Researcher: The target is a glutaredoxin domain-containing protein.

Target sequence: MNVKVYSKVNCFPCKLTKRWLSEHNVNYDYEEFDPKEEADYAVVRERLMEYGFMSFPVVTITDDENNVINKWSGFAPNKLKSLIK

Starting nanobody: DVQLVESGGGLVQPGGSLRLSCAASGRTVSDDDMGWFRQAPGKEREFVVAINWDGEIQDAVSLEGRFTISRDNAKNTVYLQINSLRPEDTAVYYCASDERRDTDGGDEDWGKLYWGQGTLVTVSS

In silico complex, binder last:
């Protein structure tokens, strides 16, 4: 199970999501995009819109075969709790 | 001892406006990233708007700019101005303070996150 957080520079709910995962010892990949880097940011933003999300952070959970098993946007403690048993 | 106390909630009619206050003690609001969140019954707590320690503002795009954060450093207080209120804005509104850290992407166990007790806003005709 792989946890990935897509974020942008100066994003309070992104920071809260990262902090929550770290404080609960959940391993995660964290990618931070700068809106000033237009080409890279536009590609990621378009991909996230295909998930139906317009805002950061976006969290994705993939299995070991890279299938997306869950995804959401925003700081969501109740959904984050599902990552710890 | 850190405390965030929200106030200013109440019953308002659709289309109305309301200003919420978050009075801080134990922390200086200009040292932290300050934000507003809300939680309707049975829903996740969701991000509304934030002001970073350097004054940069971030708002939730889905709220269409109806929510404005401001900071009064002399009163150590953060405000949330809510305009064009709709019934779906009914929620408990929470102030949050995230202690700023000097680290660049390493360990996040340095700062503390503080929440207020919340103030209820009810939008009903």
């Amino acid at each position: 199970m792989n946890v990935k957080v897509y974020s942008k520079v100066n994003c309070f709910p992104c920071k809260l999501t990262k902090r929550w995962l770290s404080e609960h010892n959940v391993n995660y990949d964290y990618e931070e995009f700068d809106p000033k880097e237009e080409a890279d940011y536009a590609v990621v933003r378009e991909r996230l819109m295909e998930y139906g999300f317009m805002s950061f952070p976006v969290v994705t959970i993939t299995d070991d075969e890279n299938n997306v098993i869950n995804k959401w946007s925003g700081f969501a403690p109740n959904k984050l709790k599902s990552l710890i048993k | 001892d850190v405390q965030l106390v929200e106030s200013g909630g109440g019953l308002v009619q659709p289309g109305g406006s309301l200003r919420l206050s978050c009075a801080a003690s134990g922390r200086t609001v200009s040292d932290d990233d300050m934000g507003w969140f809300r939680q309707a019954p049975g829903k996740e707590r969701e991000f509304v708007v934030a002001i970073n320690w350097d004054g940069e503002i971030q708002d939730a795009v889905s709220l269409e700019g109806r929510f404005t954060i401001s900071r009064d450093n002399a009163k150590n207080t953060v405000y949330l101005q809510i305009n064009s209120l709709r019934p779906e804005d009914t929620a408990v509104y929470y102030c949050a303070s995230d202690e700023r850290r000097d680290t660049d992407g390493g360990d996040e166990d340095w700062g503390k996150l503080y929440w207020g007790q919340g103030t209820l806003v009810t939008v009903s005709s």

Modeller: None of these binders has been made or assayed; all structures and binding effects are predictions.

Researcher: Numbering sequentially along each chain, the first mutant is p.Asp98Leu in CDR3. What happens?

Modeller: Asp98 rests against target Phe12 and forms salt bridges with Lys15 and Arg19. The edit is predicted to be beneficial, making this the current lead. Leu98 lies against target Phe12 and Lys15, while binder Asn52 gains a hydrogen bond to target Asn10. A hydrocarbon probably suits the neighbouring aromatic ring better than a charge does.

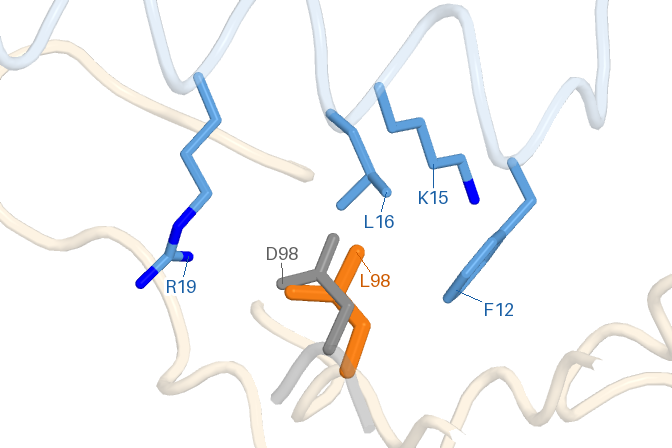
The p.Asp98Leu site, with the old side chain gray, the new one orange, and target Phe12, Lys15, Leu16 and Arg19 blue. Throughout, dashed lines are the polar contacts of just the one model drawn; the text follows the consensus of the predictions, so the two can differ.

Researcher: What about p.Leu113Ile, also in CDR3?

Modeller: Leu113 touches Leu16 and Arg19 on a target helix. The change is predicted to be neutral, so leucine stays. Ile113 keeps both contacts, adding target Trp20 and a backbone hydrogen bond to Glu23. Binder Leu98 trades target Phe12 for other contacts, which may offset those additions.

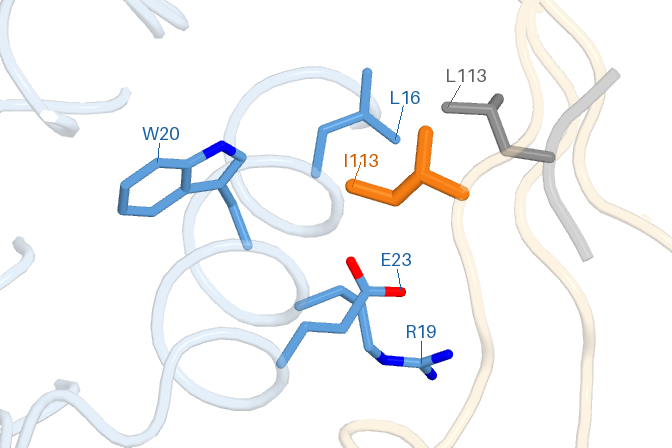
The p.Leu113Ile site beside target Leu16, Arg19, Trp20 and Glu23.

Researcher: And p.Ala50Trp in CDR2?

Modeller: Ala50 sits against target Phe12. Predicted affinity is far lower, and alanine is retained. No reliable binding arrangement emerges, plausibly because an indole cannot fit where a methyl group meets the ring.

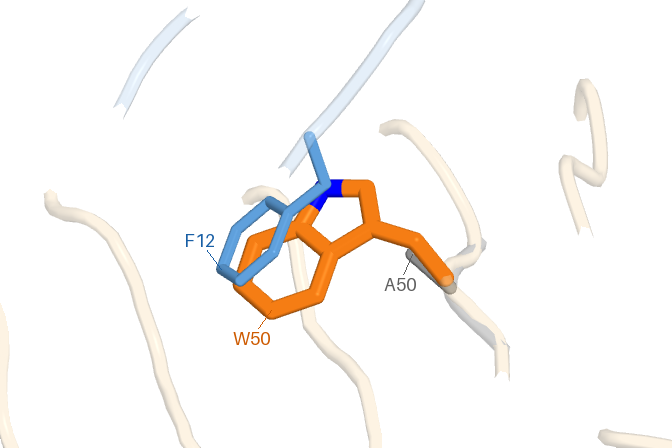
The p.Ala50Trp mutant overlaid on the earlier pose, with target Phe12.

Researcher: How does p.Asp33Tyr/p.Leu98Thr fare?

Modeller: Asp33 in CDR1 and Leu98 both contact target Phe12 and Lys15, with the aspartate bridging to the lysine's charge. This mutant comes out far behind in the prediction and is dropped. Its placement is uncertain. Losing the charge pair, shrinking the hydrophobic surface at 98, or both could be responsible.

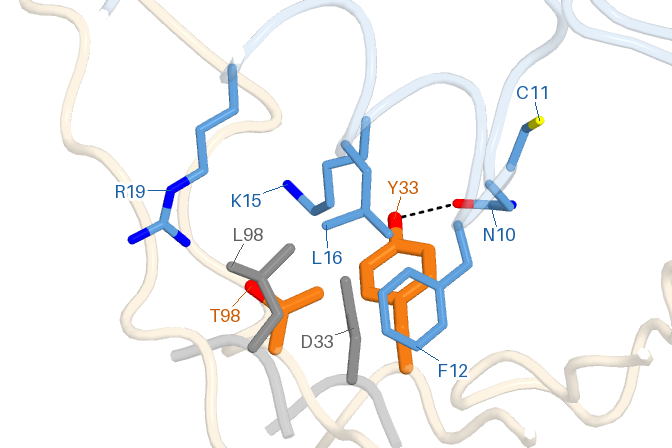
The p.Asp33Tyr/p.Leu98Thr sites near target Phe12, Lys15, Leu16 and Arg19.

Researcher: What does p.Asp33Glu/p.Lys112Asn do?

Modeller: Asp33 has those same contacts, and Lys112 in CDR3 only grazes target Arg19. The modelled interaction gets stronger, and both edits join the current lead. Glu33 preserves the ring contact and salt bridge, while Asn112 remains marginal. The contacts do not explain the gain, and neither edit can be credited alone.

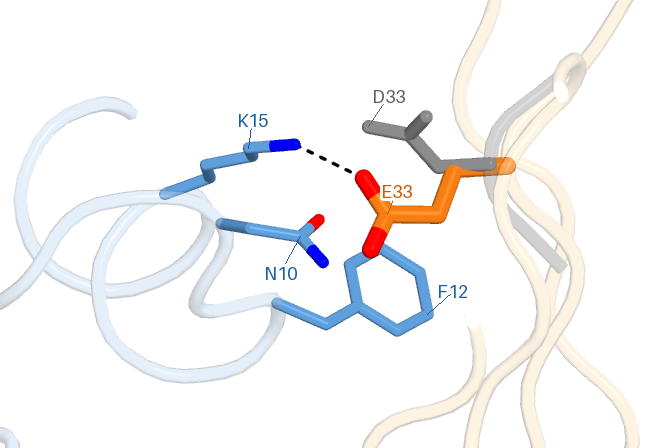
The p.Asp33Glu site with target Asn10, Phe12 and Lys15.

Researcher: Next is p.Asn52Leu/p.Gln58Gly, in CDR2.

Modeller: Asn52 hydrogen-bonds to target Asn10. Gln58 bonds to the target backbone at Asn10 and Phe12 and lies against Cys11 and Phe12. The pair is predicted to be deleterious and is set aside. Leu52 touches Asn10 without a hydrogen bond, and Gly58 hardly reaches it, suggesting that this target loop needs polar partners.

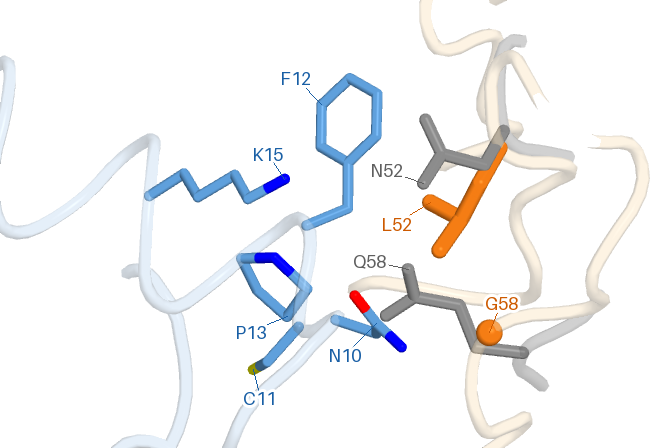
The p.Asn52Leu/p.Gln58Gly sites around target Asn10, Cys11 and Phe12.

Researcher: And p.Gln58Phe/p.Gly111Asn?

Modeller: Gln58 holds that stretch of target backbone, while Gly111 in CDR3 makes a backbone hydrogen bond to target Arg19. There is a large predicted loss, so neither edit is kept. No convincing complex forms in the model. Phenylalanine cannot replace glutamine's hydrogen bonds, and asparagine may disturb a turn that suits glycine.

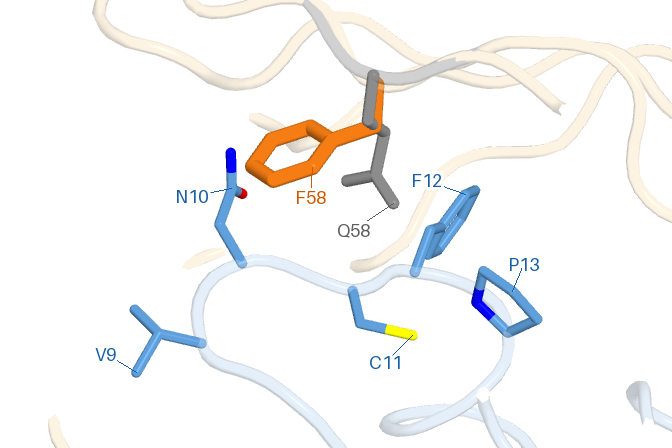
The p.Gln58Phe site overlaid on the earlier pose, near target Asn10, Cys11 and Phe12.

Researcher: What comes of p.Glu33Trp/p.Gly35Ser/p.Leu98Phe?

Modeller: Glu33 and Leu98 engage target Phe12 and Lys15, and Gly35 in CDR1 just brushes Phe12. The modelled interaction gets much weaker, and the current lead stands. All three new residues touch Phe12, but the salt bridge from 33 disappears and the binder shifts. The added bulk probably crowds the ring.

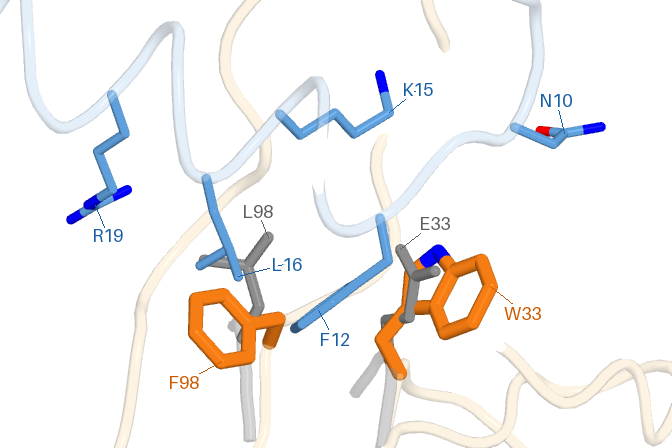
The p.Glu33Trp/p.Leu98Phe sites with target Phe12, Lys15 and Leu16.

Researcher: How about p.Glu33Gln/p.Gly35Tyr?

Modeller: Again, Glu33 pairs with target Lys15, and both positions border Phe12. This is predicted to be strongly deleterious and is discarded. The binder has no dependable placement. Glutamine removes the charge and tyrosine may take space the ring needs; either could matter.

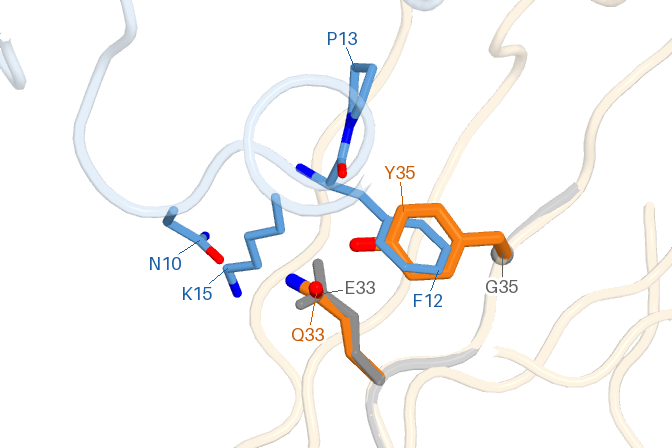
The p.Glu33Gln/p.Gly35Tyr mutant overlaid on the earlier pose, with target Phe12 and Lys15.

Researcher: What happens with p.Met34Val/p.Asp54Arg/p.Gln58Asp?

Modeller: Met34 in CDR1 scarcely meets target Phe12, Asp54 in CDR2 has no consistent contact, and Gln58 bonds to the target backbone. Predicted affinity is higher, and all three edits carry forward. Asp58 keeps the hydrogen bond to the Phe12 backbone and adds a salt bridge to Lys8 on a target strand. Binder Ile57 gains a backbone hydrogen bond to target Asn10 as binder Glu56 loses its bond there. The new charge pair is a plausible cause, though it is not isolated.

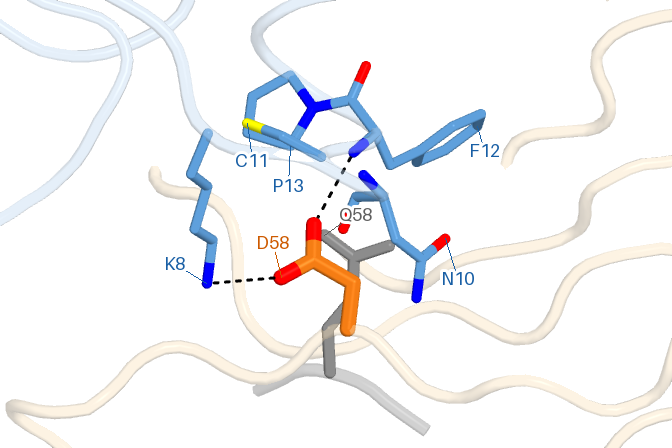
The p.Gln58Asp site beside target Lys8, Asn10, Cys11 and Phe12.

Researcher: Back in CDR3, what about p.Asn112Gly/p.Leu113Arg?

Modeller: Asn112 skims target Arg19, and Leu113 rests on Leu16. The mutant comes out behind in the prediction and is not adopted. Yet Gly112 makes a backbone hydrogen bond to target Arg19, and Arg113 touches Leu16, Arg19 and Trp20 and pairs with Glu23. Binder Trp110 loses its packing against target Lys18 and Arg19, which may outweigh these additions.

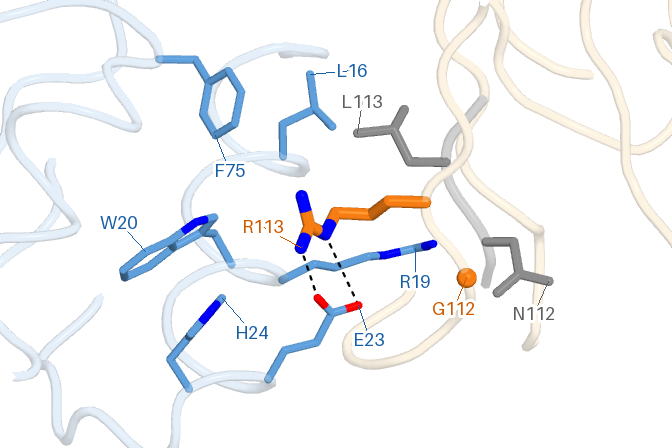
The p.Asn112Gly/p.Leu113Arg sites with target Leu16, Arg19, Trp20 and Glu23.

Researcher: And p.Arg100Ile/p.Trp110Leu in the same loop?

Modeller: Arg100 has no lasting contact, while Trp110 lies against target Lys18 and Arg19 and hydrogen-bonds to Ser22. A predicted gain makes this the current lead. Leu110 gives up that bond but spans target Lys15, Lys18 and Arg19. Binder Glu108 also pairs with Lys15, and binder Leu98 reaches target Leu16. Leucine may fit the hydrocarbon stems of these basic residues better, although removing Arg100's charge could also help.

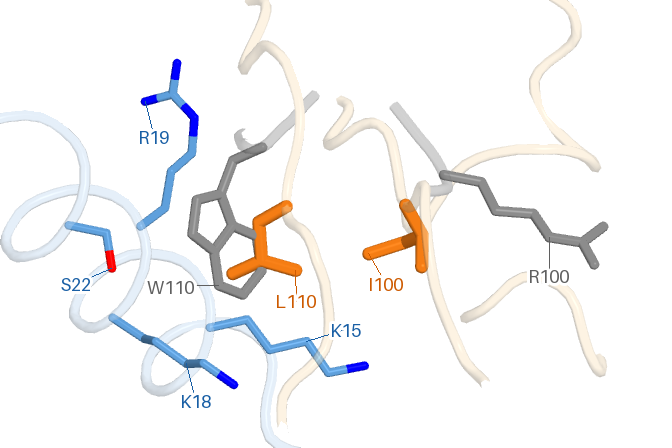
The p.Arg100Ile/p.Trp110Leu sites with target Lys15, Lys18, Arg19 and Ser22.

Researcher: What does p.Glu56Arg/p.Thr103Ile change?

Modeller: Glu56 in CDR2 lightly touches target Asn10, and Thr103 in CDR3 has no regular target partner. Predicted affinity is about the same, so the current lead holds. Arg56 leans on Asn10 but approaches the like-charged target Lys36, effects that may cancel. Ile103 stays unengaged.

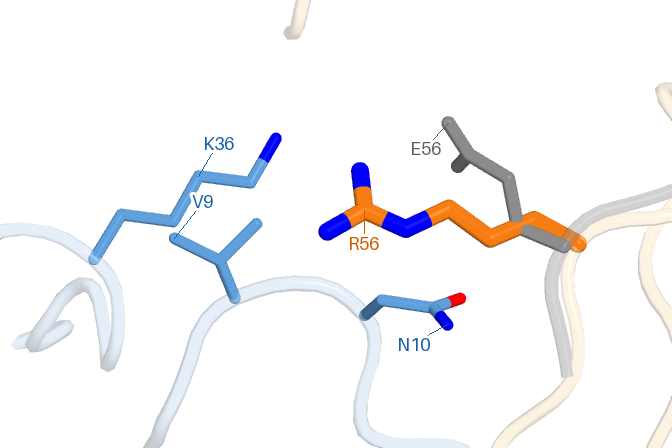
The p.Glu56Arg site near target Val9, Asn10 and Lys36.

Researcher: And the combination p.Glu56Arg/p.Gly105Pro?

Modeller: Glu56 is at the fringe of target Asn10, and Gly105 in CDR3 makes no stable contact. The pair is predicted to be neutral and is left out. Arg56 again nears target Lys36, and Pro105 gains no partner. Binder Asn52 loses its hydrogen bond and Glu108 its bridge to target Lys15, so those links may be dispensable.

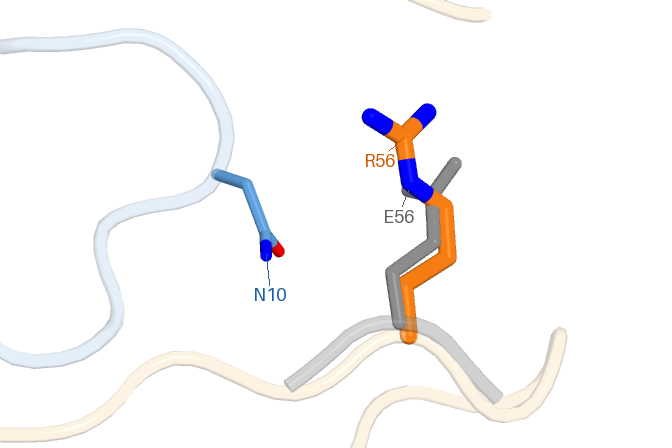
The p.Glu56Arg site with target Asn10.

Researcher: How does p.Gly35Val/p.Leu110Tyr do?

Modeller: Gly35 grazes target Phe12, and Leu110 covers Lys15, Lys18 and Arg19. Predicted affinity is much lower, and both edits are dropped. Val35 presses on Phe12, which loses its contact with binder Ala96, while Tyr110 misses target Lys18. Valine may be displacing the ring, but tyrosine could contribute too.

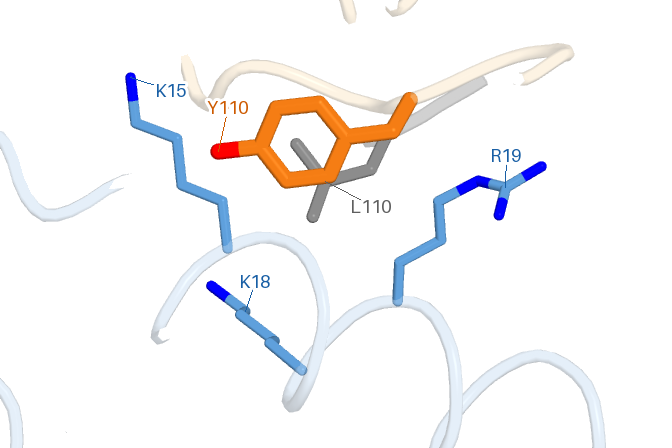
The p.Leu110Tyr site beside target Lys15, Lys18 and Arg19.

Researcher: What about p.Gly35Ile alone?

Modeller: Gly35 offers only that faint contact with target Phe12. The predicted loss is large, so glycine stays. The model finds no trustworthy docking. This single edit suggests that Phe12 needs the room glycine leaves, consistent with the mutants carrying serine, tyrosine or valine here.

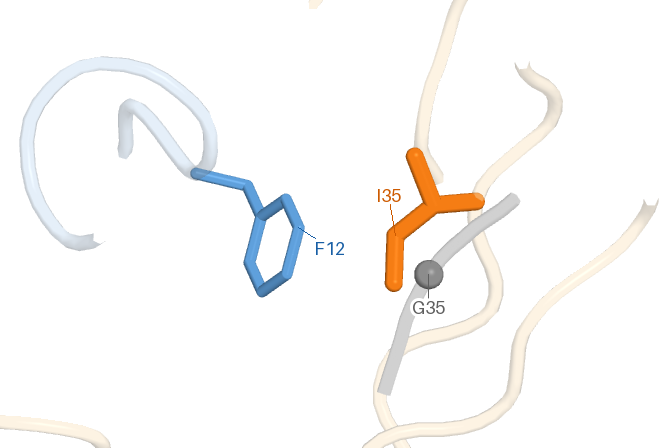
The p.Gly35Ile site with target Phe12.

Researcher: And p.Glu56Arg/p.Thr103Ile/p.Asp104Gly?

Modeller: Glu56 brushes target Asn10, while Thr103 and Asp104 in CDR3 lack persistent contacts. The modelled interaction is essentially unchanged, and the edits are not kept. Arg56 sits near target Lys36 and the other two remain unengaged, so these positions seem peripheral.

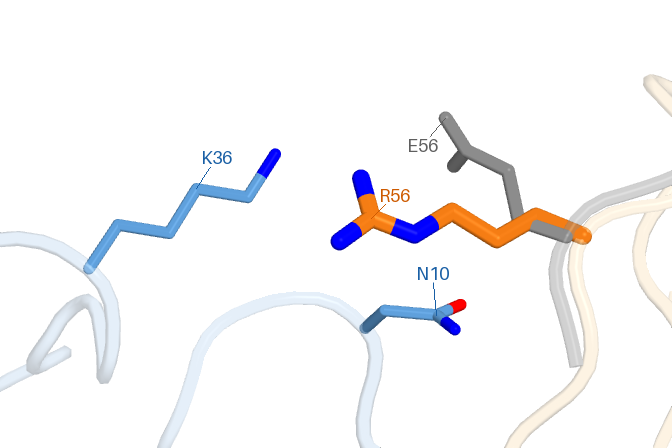
The p.Glu56Arg site with target Asn10 and Lys36.

Researcher: Which design is best overall?

Modeller: The one carrying p.Asp33Glu/p.Met34Val/p.Asp54Arg/p.Gln58Asp/p.Asp98Leu/p.Arg100Ile/p.Trp110Leu/p.Lys112Asn. It comes out far ahead of the start in the prediction, with moderate confidence in its interface.

Final sequence: DVQLVESGGGLVQPGGSLRLSCAASGRTVSDDEVGWFRQAPGKEREFVVAINWRGEIDDAVSLEGRFTISRDNAKNTVYLQINSLRPEDTAVYYCASLEIRDTDGGDEDLGNLYWGQGTLVTVSS

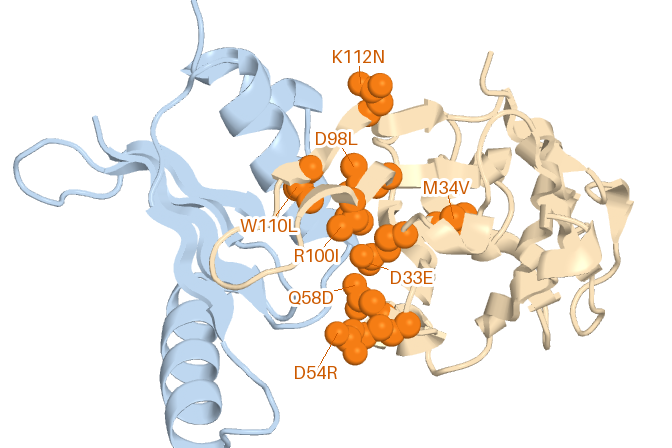
The whole final complex, with the target pale blue, the binder pale orange, and side chains that differ from the start as orange spheres.

Researcher: What does this target want from a binder?

Modeller: The predictions favor a roomy hydrophobic pocket for target Phe12, lined by binder framework residues Phe37 and Phe47 along with Ala50, Ala96 and Leu98, with glycine at 35. Around it, they favor acidic side chains at binder 33 and 58, facing target Lys15 and Lys8, and hydrogen-bonding partners in CDR2 for the target's Asn10 loop. Aliphatic residues at binder 110 and 113 suit the target helix from Lys15 to Arg19, with binder Gly111 adding a backbone hydrogen bond. Several of these preferences rest on combined edits.

The predictions argue most clearly against bulk at binder 35 and 50, and more tentatively against removing the charge at 33 or the polar group at 58. The edits at 56 and 103 to 105 offer no predicted benefit, and extra contacts at 113 bring none when others are lost nearby.